The target is a polyketide cyclase from Actinomycetes: MKESPVVTAVTRISAPVEDVWRVVVAFDQYAQWHPVLSLDAKPDQVVVGAEVPGRLSGGDTAEQDVTMRIVDLEAPHRLVWEGGSLDAILGRHSFVLTPQPDGTTEFTDSEEFFGAAAAELIPTLDQLRKEYSRYGAALQTRVKGLSG

The starting binder is a nanobody, numbered sequentially along its chain: QVQLVESGGGLVQAGGSLRLSCAASGNIPRKYLVGWYRQTPGSQRELVATILLDINKPAGNTNYVDSVKGRFTISGDNAKNTVYLQMSSLKPEDTAVYYCNLVNVPLVGGLFNNYWGQGTQVTVSS

Backbone model:
């Protein structure tokens, strides 16, 4: 039995955790800063159990309609969502915000993959980590622009 | 957004061969993972073989479960958006409904689209 693949990227964000959290949960504003993801949920729709419609597009790829299922939400520290299914590949993705002693925030963007075909994603994990680091940098830029 | 249609199943004697096809149509992602799965009554679907495809590459990475290595070959034809499972040296225990599955390789993890075909029956008589 193969181990579940995991990818993690960590980004330091020059802002207090509450300021970062406001951006993380503002799903209807993701298209303004996230390089590839937009989400269709107003603030009162961002709750555990919600299935949030969204769109992915990257580079030359045609837009893909997706659904994000929120499985955990602990303000201002943690957002967890899932997609896919165990009979092929299920992804459980988490954003964890950890306040630092100097007033900044450590943003941990991680995902674990489950299901019969999950191990087949292992060759893609290094590229995914680079993308998650890029998304963390975009989050940093967004948060700085709002304070600025 | 993506529809999958399997074909090529049927009745074959042990030791024989079949070629299954999985034709994809619709908005096909640039990178995607195709898996063939099989299921017998009363059991969960079982992964058989995978191919990781990239529209810009002529061949993809393949993997097989141990019970079919050396007997089954998965391949793709990017021009036709079709994945094949060539099955040789068939055994009665290969009897199952075979399904193909397509998963887009994610730009943001946890946001997979899983697509399944309706399945094609393979029956191997002794």
């Amino acid at each position: 039995m193969k181990e579940s693949p995991v990818v993690t990227a960590v980004t330091r964000i020059s802002a207090p955790v509450e300021d970062v959290w406001r951006v993380v949960v503002a799903f209807d504003q993701y298209a303004q800063w996230h390089p590839v993801l937009s989400l269709d949920a107003k603030p009162d729709q961002v709750v555990v159990g919600a299935e949030v419609p969204g769109r992915l597009s990257g580079g030359d790829t045609a837009e893909q309609d997706v659904t994000m299922r929120i499985v955990d939400l602990e303000a201002p520290h943690r957002l967890v969502w899932e997609g896919g299914s165990l009979d092929a590949i299920l992804g459980r993705h988490s954003f964890v915000l950890t306040p630092q002693p100097d007033g900044t925030t450590e943003f941990t963007d991680s995902e674990e993959f489950f299901g019969a075909a999950a191990a087949e994603l292992i060759p893609t994990l290094d590229q995914l980590r680079k993308e998650y680091s890029r998304y963390g940098a975009a989050l940093q830029t967004r948060v700085k622009g709002l304070s600025g | 957004q993506v529809q999958l249609v399997e074909s090529g199943g049927g009745l074959v004697q042990a030791g024989g061969s079949l070629r299954l096809s999985c034709a994809a149509s619709g908005n096909i992602p640039r990178k995607y993972l195709v898996g063939w799965y099989r299921q017998t009554p009363g059991s969960q679907r079982e992964l058989v073989a995978t191919i990781l495809l990239d529209i810009n590459k002529p061949a993809g990475n393949t993997n097989y479960v141990d019970s079919v290595k050396g007997r089954f070959t998965i391949s793709g034809d990017n021009a036709k958006n079709t994945v094949y499972l060539q099955m040789s040296s068939l055994k009665p225990e290969d009897t199952a409904v075979y399904y193909c599955n397509l998963v887009n390789v994610p730009l943001v993890g946890g946001l997979f689209n899983n697509y399944w075909g309706q399945g094609t029956q393979v029956t191997v008589s002794s």

All structures and all effects of sequence changes described here are computed predictions, not measurements.

## Mutant 1: L33I and L107K

The binder's Leu33, in CDR1, rests against target Glu120. Its Leu107, in CDR3, touches target Val36 and makes a backbone hydrogen bond to Tyr135. Together, L33I and L107K are predicted to be harmless, and the starting design remains the baseline, the best design so far.

Ile33 keeps the contact with target Glu120 and adds Leu121, as suits a similar hydrophobic side chain. Lys107 retains the bond to target Tyr135 and trades Val36 for a hydrogen bond to the Gly58 backbone, so gains and losses may cancel.

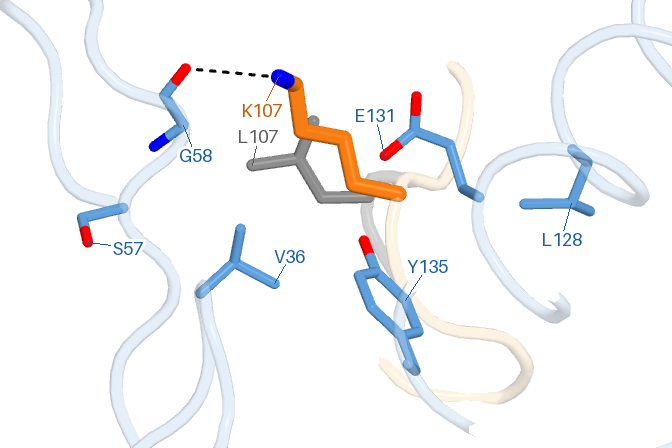
L107K near target Val36, Gly58 and Tyr135, with the old side chain in gray, the new one in orange and target residues in blue. Each close-up shows one of several predicted models, with close polar atoms joined by dashes; some don't hold up in repeat predictions, and the text doesn't count them.

## Mutant 2: V105I, F112V and N114L

In CDR3, Val105 touches target Thr124, while Phe112 lies among target Gly84, Ile89, Gly91, Phe113 and Leu121. The binder's Asn114 only grazes the loop around target Gly84. With V105I, F112V and N114L, the modelled interaction gets stronger, and all three enter the baseline.

Ile105 stays on target Thr124, Val112 fits against target Gly83, Gly84, Ile89 and Phe113, and Leu114 settles on Gly84. Framework Arg45 gains a salt bridge to target Asp87, although hydrogen bonds to target Tyr135 and His93 disappear. Aliphatic side chains may fit this target loop more closely, but no single substitution can be credited.

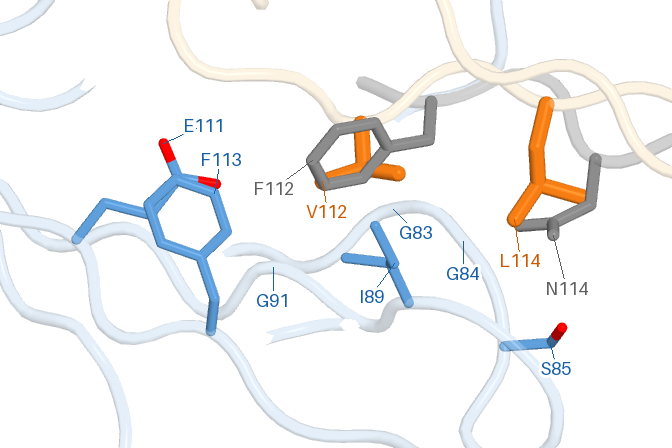
F112V and N114L beside target Gly83, Gly84, Ile89 and Phe113.

## Mutant 3: L33D and L107G

L33D puts a carboxylate where leucine meets target Glu120, and L107G removes a side chain that now lies against target Phe113 and Leu128. Predicted affinity decreases sharply, so neither is kept.

The binder can no longer be placed reliably, leaving no new contacts to interpret. Repulsion between Asp33 and target Glu120 is plausible, as is a loss of hydrophobic packing at binder position 107.

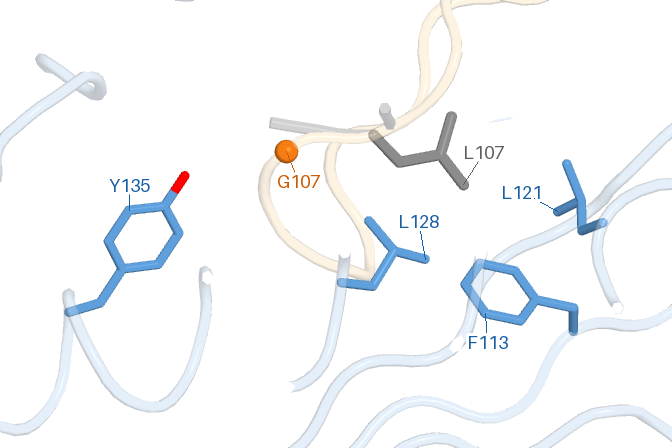
L107G laid onto the baseline pose, near target Phe113, Leu121 and Leu128.

## Mutant 4: Y115V

Y115V replaces a CDR3 tyrosine that leans on target Gln64. Predicted binding is essentially unchanged, and the baseline keeps its tyrosine.

Val115 makes no consistent contact with the target. Other contacts shuffle: binder Leu114 gains target Ala88, for example, while binder Val103 loses target Ile89. The aromatic ring appears dispensable in this setting.

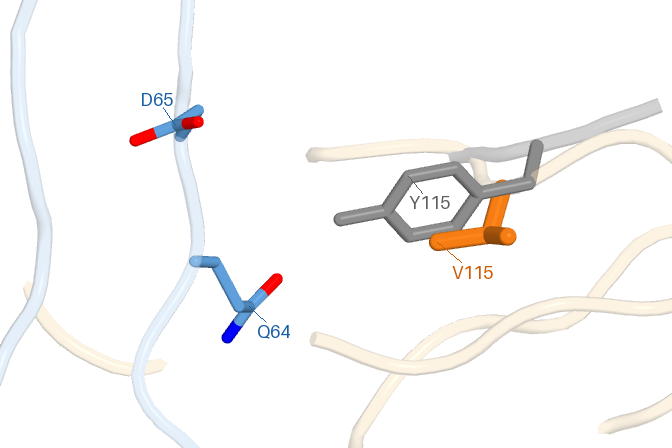
Y115V next to target Gln64 and Asp65.

## Mutant 5: N113T

Asn113 in CDR3 hydrogen-bonds to target Gln64 and touches Val66. N113T is predicted to be harmless but brings no clear gain, and it is not carried forward.

Threonine only brushes these residues. Meanwhile binder Val108 exchanges target Leu56 for Thr61, and binder Leu114 reaches target Ser85. The lost hydrogen bond may be worth little, since water can satisfy the same polar groups.

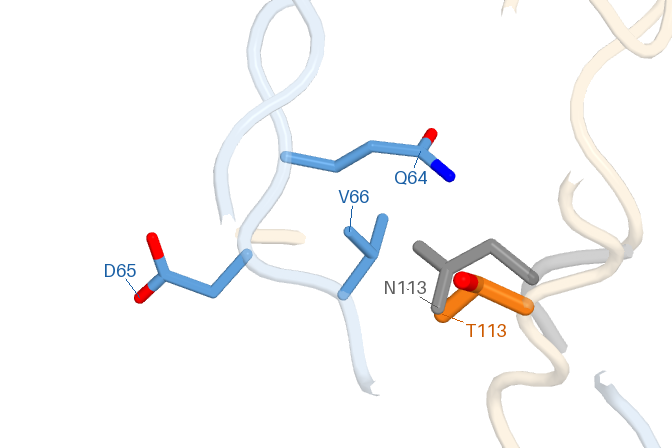
N113T alongside target Gln64, Asp65 and Val66.

## Mutant 6: V108A and L111P

V108A trims a CDR3 side chain that touches target Val36 and Leu56. L111P introduces proline where leucine meets Val66 and Met68 on a target strand. The pair is predicted to boost binding and joins the baseline.

Ala108 still touches target Val36 and makes a backbone hydrogen bond to Tyr135, while Pro111 preserves both strand contacts. Elsewhere, binder Arg30 gains a salt bridge to target Asp60. Proline restricts the backbone and may hold the loop in a useful shape without sacrificing packing, though its effect cannot be separated from that of alanine.

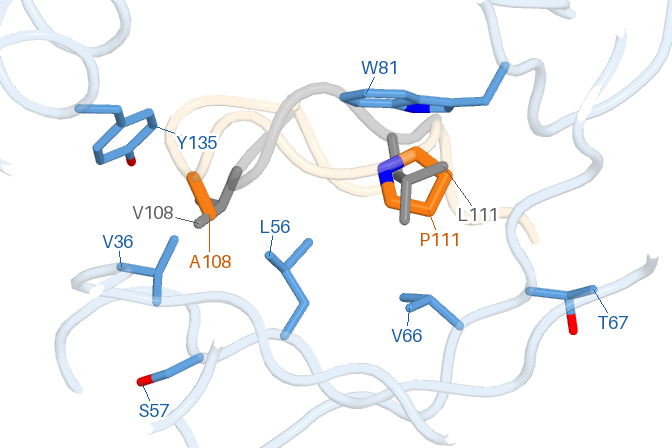
V108A and L111P with target Val36, Leu56, Val66 and Tyr135.

## Mutant 7: P111G, V112F and L114N

P111G removes the ring that lies on target Val66 and Met68. V112F and L114N restore starting residues at two positions touching target Gly84, with which Val112 also shares a backbone hydrogen bond. The modelled interaction gets weaker, and the baseline stands.

Gly111 and Asn114 hardly reach the target. Phe112 contacts target Ile89, Gly91 and Phe113 but lacks the bond to Gly84. Reduced packing and a more flexible loop could both contribute.

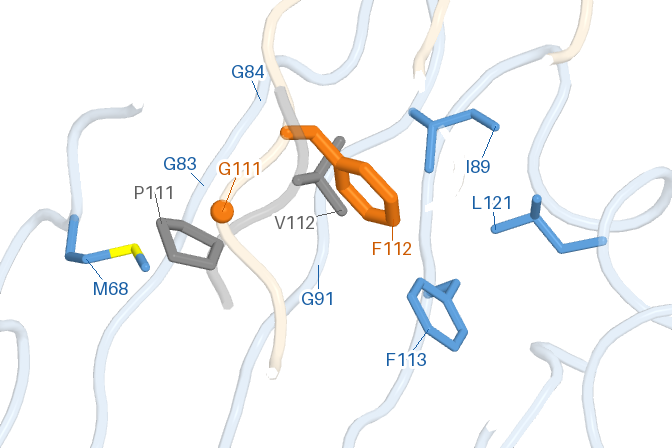
V112F and P111G among target Met68, Gly84, Ile89 and Phe113.

## Mutant 8: I28V and P106L

I28V shortens a CDR1 residue with no lasting target contact. P106L replaces a CDR3 proline that sits against target Phe113 and Leu128. This combination is predicted to diminish binding and is dropped.

Val28 likewise stays off the target, and Leu106 only skims target Gln127. The salt bridge from binder Arg30 to target Asp60 also goes. Losing proline's packing and backbone constraint is a plausible cause, although I28V is not tested alone.

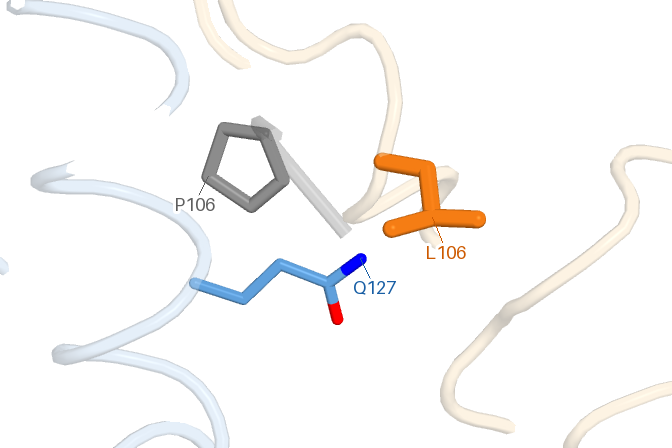
P106L near target Gln127, with the baseline binder laid onto the new pose.

## Mutant 9: G109N, G110Q and Y115K

G109N and G110Q add side chains to two CDR3 glycines that lightly touch the target around His93. Y115K replaces a tyrosine now hydrogen-bonded to target Gln64. The set is predicted to be very harmful, leaving the baseline unchanged.

Asn109 hydrogen-bonds to target His93 and touches Phe113 and Tyr132, Gln110 meets target Met68, and Lys115 has no stable partner. The binder shifts, and its Gln1 and Asn27 lose hydrogen bonds to the target backbone. The new local contacts may come at the expense of the overall fit.

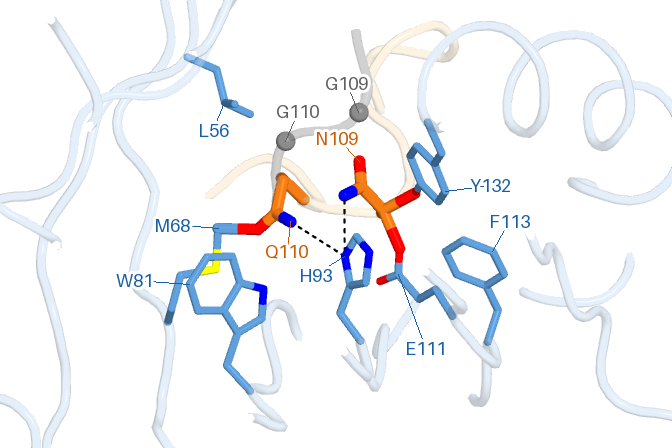
G109N and G110Q near target Met68, His93 and Tyr132, with the baseline binder laid onto the new pose.

## Mutant 10: P29T and L33N

Both substitutions fall in CDR1, where Pro29 has no regular target partner and Leu33 lies against target Glu120. With P29T and L33N, the modelled interaction gets much weaker, and both are discarded.

No dependable binding geometry emerges. Asparagine is uncharged, so if position 33 is responsible, losing a hydrophobic side chain may be costly even without charge repulsion.

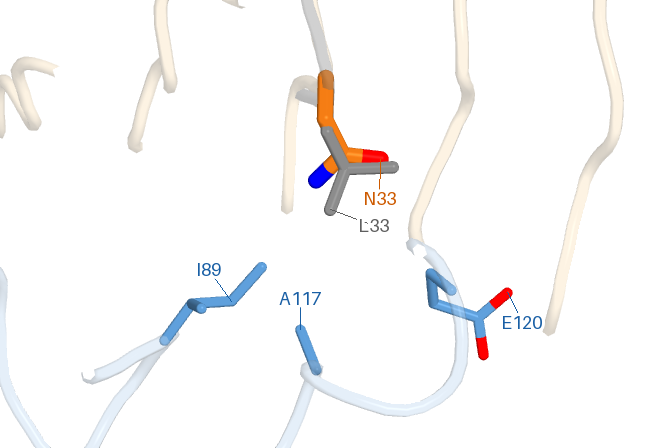
L33N laid onto the baseline pose, beside target Ile89, Ala117 and Glu120.

## Mutant 11: V103Y, G109V and G110P

V103Y enlarges a CDR3 residue touching target Ile89. G109V and G110P replace the glycines that sit loosely near target His93. Predicted affinity decreases steeply, and none of the three is retained.

Tyr103 keeps target Ile89, Val109 contacts target Trp81 and Tyr132, and Pro110 makes only glancing contacts. Binder Gln1 loses target Asp65, and binder Leu107 loses target Gln127. Valine and proline allow far fewer backbone angles than glycine, so they may strain this part of the loop.

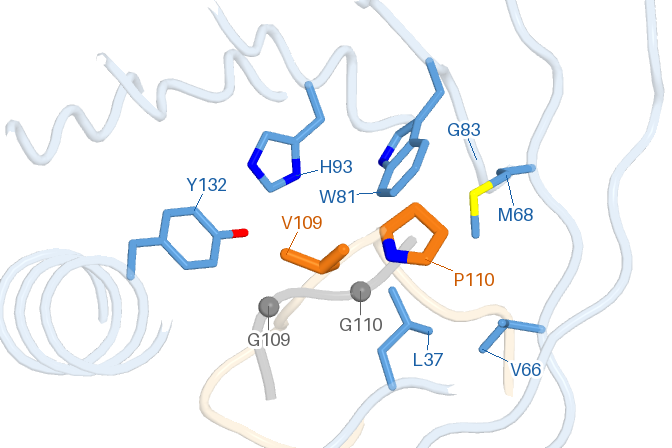
G109V and G110P among target Trp81, Gly83, His93 and Tyr132.

## Mutant 12: P29N

P29N changes only the CDR1 proline, which makes no persistent contact with the target. Predicted affinity increases, and Asn29 becomes part of the baseline.

Asparagine hydrogen-bonds to the backbone of target Ala62, a likely source of the gain, since an amide pairs well with exposed peptide groups in a loop. The effect may also be indirect: binder Leu107 gains target Phe113 and Leu121, while binder Arg30 gives up its salt bridge to target Asp60.

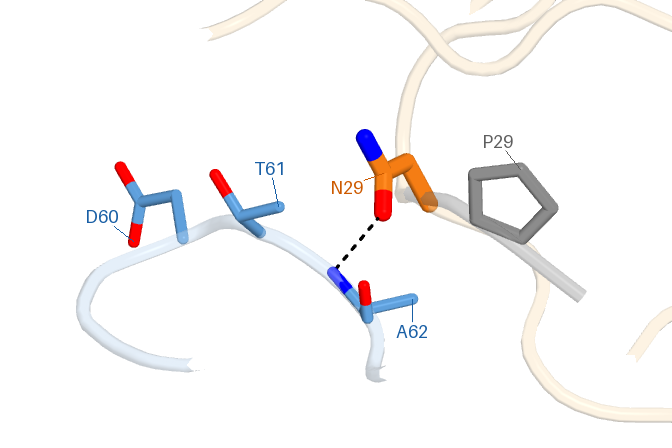
P29N beside target Asp60, Thr61 and Ala62.

## Mutant 13: P106L and Y115D

In this baseline, binder Pro106 only grazes target Gln127, and binder Tyr115 hydrogen-bonds to target Gln64. P106L with Y115D is predicted to diminish binding greatly, so the pair is set aside.

Leu106 now lies against target Gln127 and Leu128, but Asp115 finds no steady partner. The binder moves, and its Asn27 and Asn29 lose their hydrogen bonds to the target backbone. Both mutants containing P106L fare poorly, which suggests, without isolating it, that this proline helps shape CDR3.

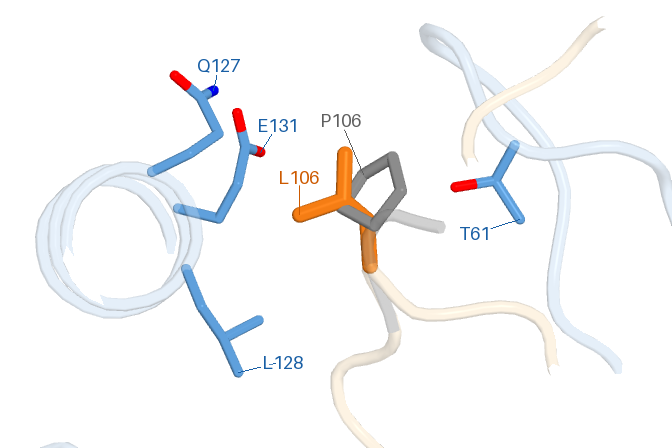
P106L with target Thr61, Gln127, Leu128 and Glu131.

## Mutant 14: G110F

G110F places an aromatic ring where the binder's glycine lightly touches target Leu37, Leu56 and Trp81. The substitution is predicted to be harmful, and glycine stays.

Phe110 gains packing against target Leu37, so the contacts alone do not explain the decline. The cost may lie in the backbone conformation needed to accommodate a side chain.

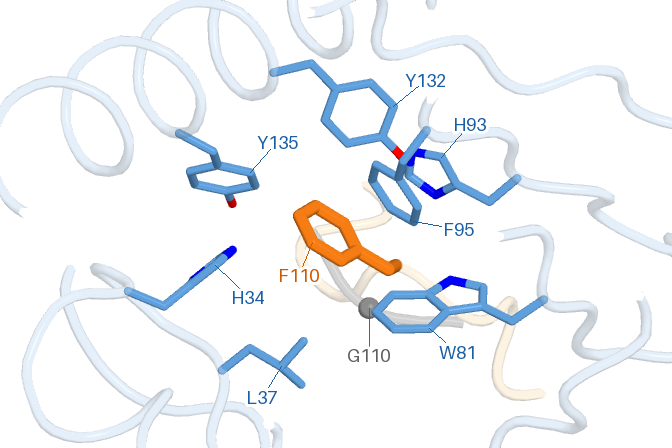
G110F near target His34, Leu37, Trp81 and His93.

## Mutant 15: G110N

G110N puts a smaller, polar side chain on the same glycine, near target Leu37, Leu56 and Trp81. The modelled interaction gets far weaker, and the baseline is unchanged.

Asn110 merely brushes the target, while binder Leu107 loses target Leu121 and binder Leu114 loses target Ser85. An amide shielded from water without a hydrogen-bond partner could add to the cost of replacing glycine.

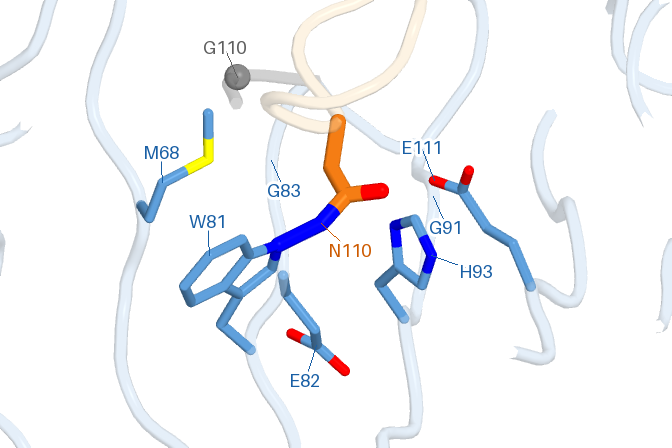
G110N near target Met68, Gly83, His93 and Glu111, with the baseline binder laid onto the new pose.

## Mutant 16: L33K

L33K introduces a positive charge where the binder's leucine rests on target Glu120. Predicted affinity decreases drastically, so Leu33 is retained.

A salt bridge might seem likely, yet the prediction yields no trustworthy placement of the binder. This single substitution shows that position 33 matters in its own right. Given the mutants carrying isoleucine, aspartate and asparagine there, the simplest inference is that it needs a hydrophobic side chain.

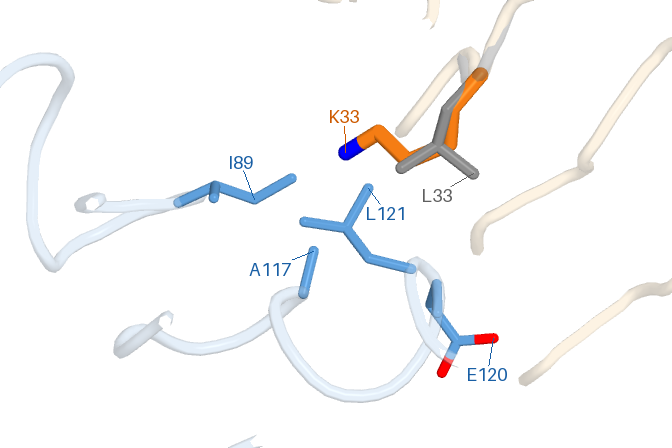
L33K laid onto the baseline pose, near target Ile89, Glu120 and Leu121.

## Mutant 17: N104T and G110Y

N104T alters a CDR3 residue touching target Gln64, and G110Y adds a large ring at the glycine near target Leu37, Leu56 and Trp81. Together they are predicted to be very harmful, and neither is adopted.

Thr104 keeps target Gln64. Tyr110 hydrogen-bonds to target His34 and nestles among Leu37, Leu56, Trp81, His93 and Tyr135. However, binder Arg45 loses its salt bridge to target Asp87, and binder Leu107 leaves target Phe113. Filling this space may disturb more of the interface than it adds.

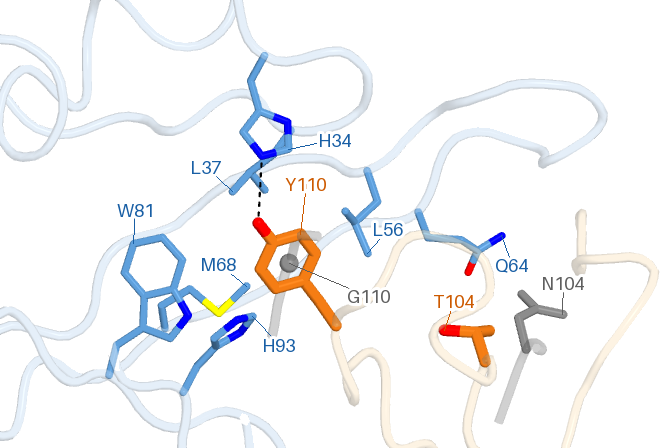
G110Y and N104T with target His34, Leu37, Gln64 and Trp81.

## The final design

The best design overall is mutant 12: QVQLVESGGGLVQAGGSLRLSCAASGNINRKYLVGWYRQTPGSQRELVATILLDINKPAGNTNYVDSVKGRFTISGDNAKNTVYLQMSSLKPEDTAVYYCNLVNIPLAGGPVNLYWGQGTQVTVSS

It carries P29N, V105I, V108A, L111P, F112V and N114L. Its modelled interaction is much stronger than that of the starting nanobody, and its interface is predicted with confidence.

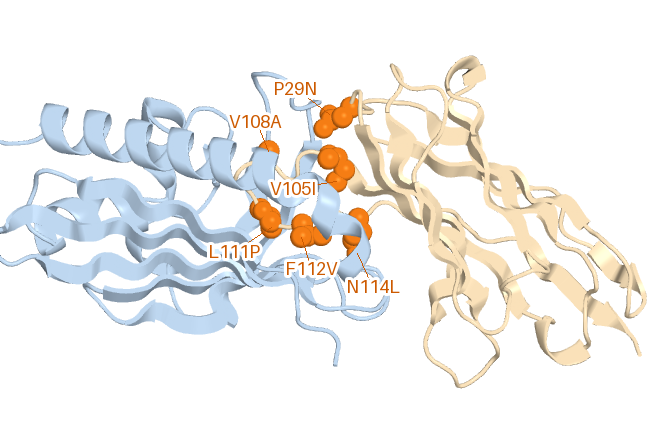
The final complex, with the target in pale blue, the binder in pale orange and side chains that differ from the start as orange spheres.

## What the target wants

The predictions favor a CDR3 that presents aliphatic side chains to the target's largely hydrophobic surface. Binder Ile105 meets target Thr124, and binder Leu107 meets target Phe113, Leu121 and Leu128. Binder Pro111 covers the target strand from Val66 to Met68, while binder Val112 and Leu114 fit the target loop around Gly84. A small alanine suits position 108. These preferences come from grouped substitutions, so individual contributions remain uncertain.

Around this core, the favored design uses polar contacts. Binder Asn27 and Asn29 hydrogen-bond to the target backbone at Glu63 and Ala62, framework Arg45 pairs with target Asp87, and framework Asn63 bonds to target Glu120. Binder positions 113 and 115 appear more forgiving, accepting threonine and valine respectively in an earlier baseline.

The predictions also favor leucine or isoleucine at binder position 33, glycine at 110, and probably glycine at 109 and proline at 106. They argue against polar or charged residues at 33, and against adding side chains to the glycine pair, even where these would make new contacts.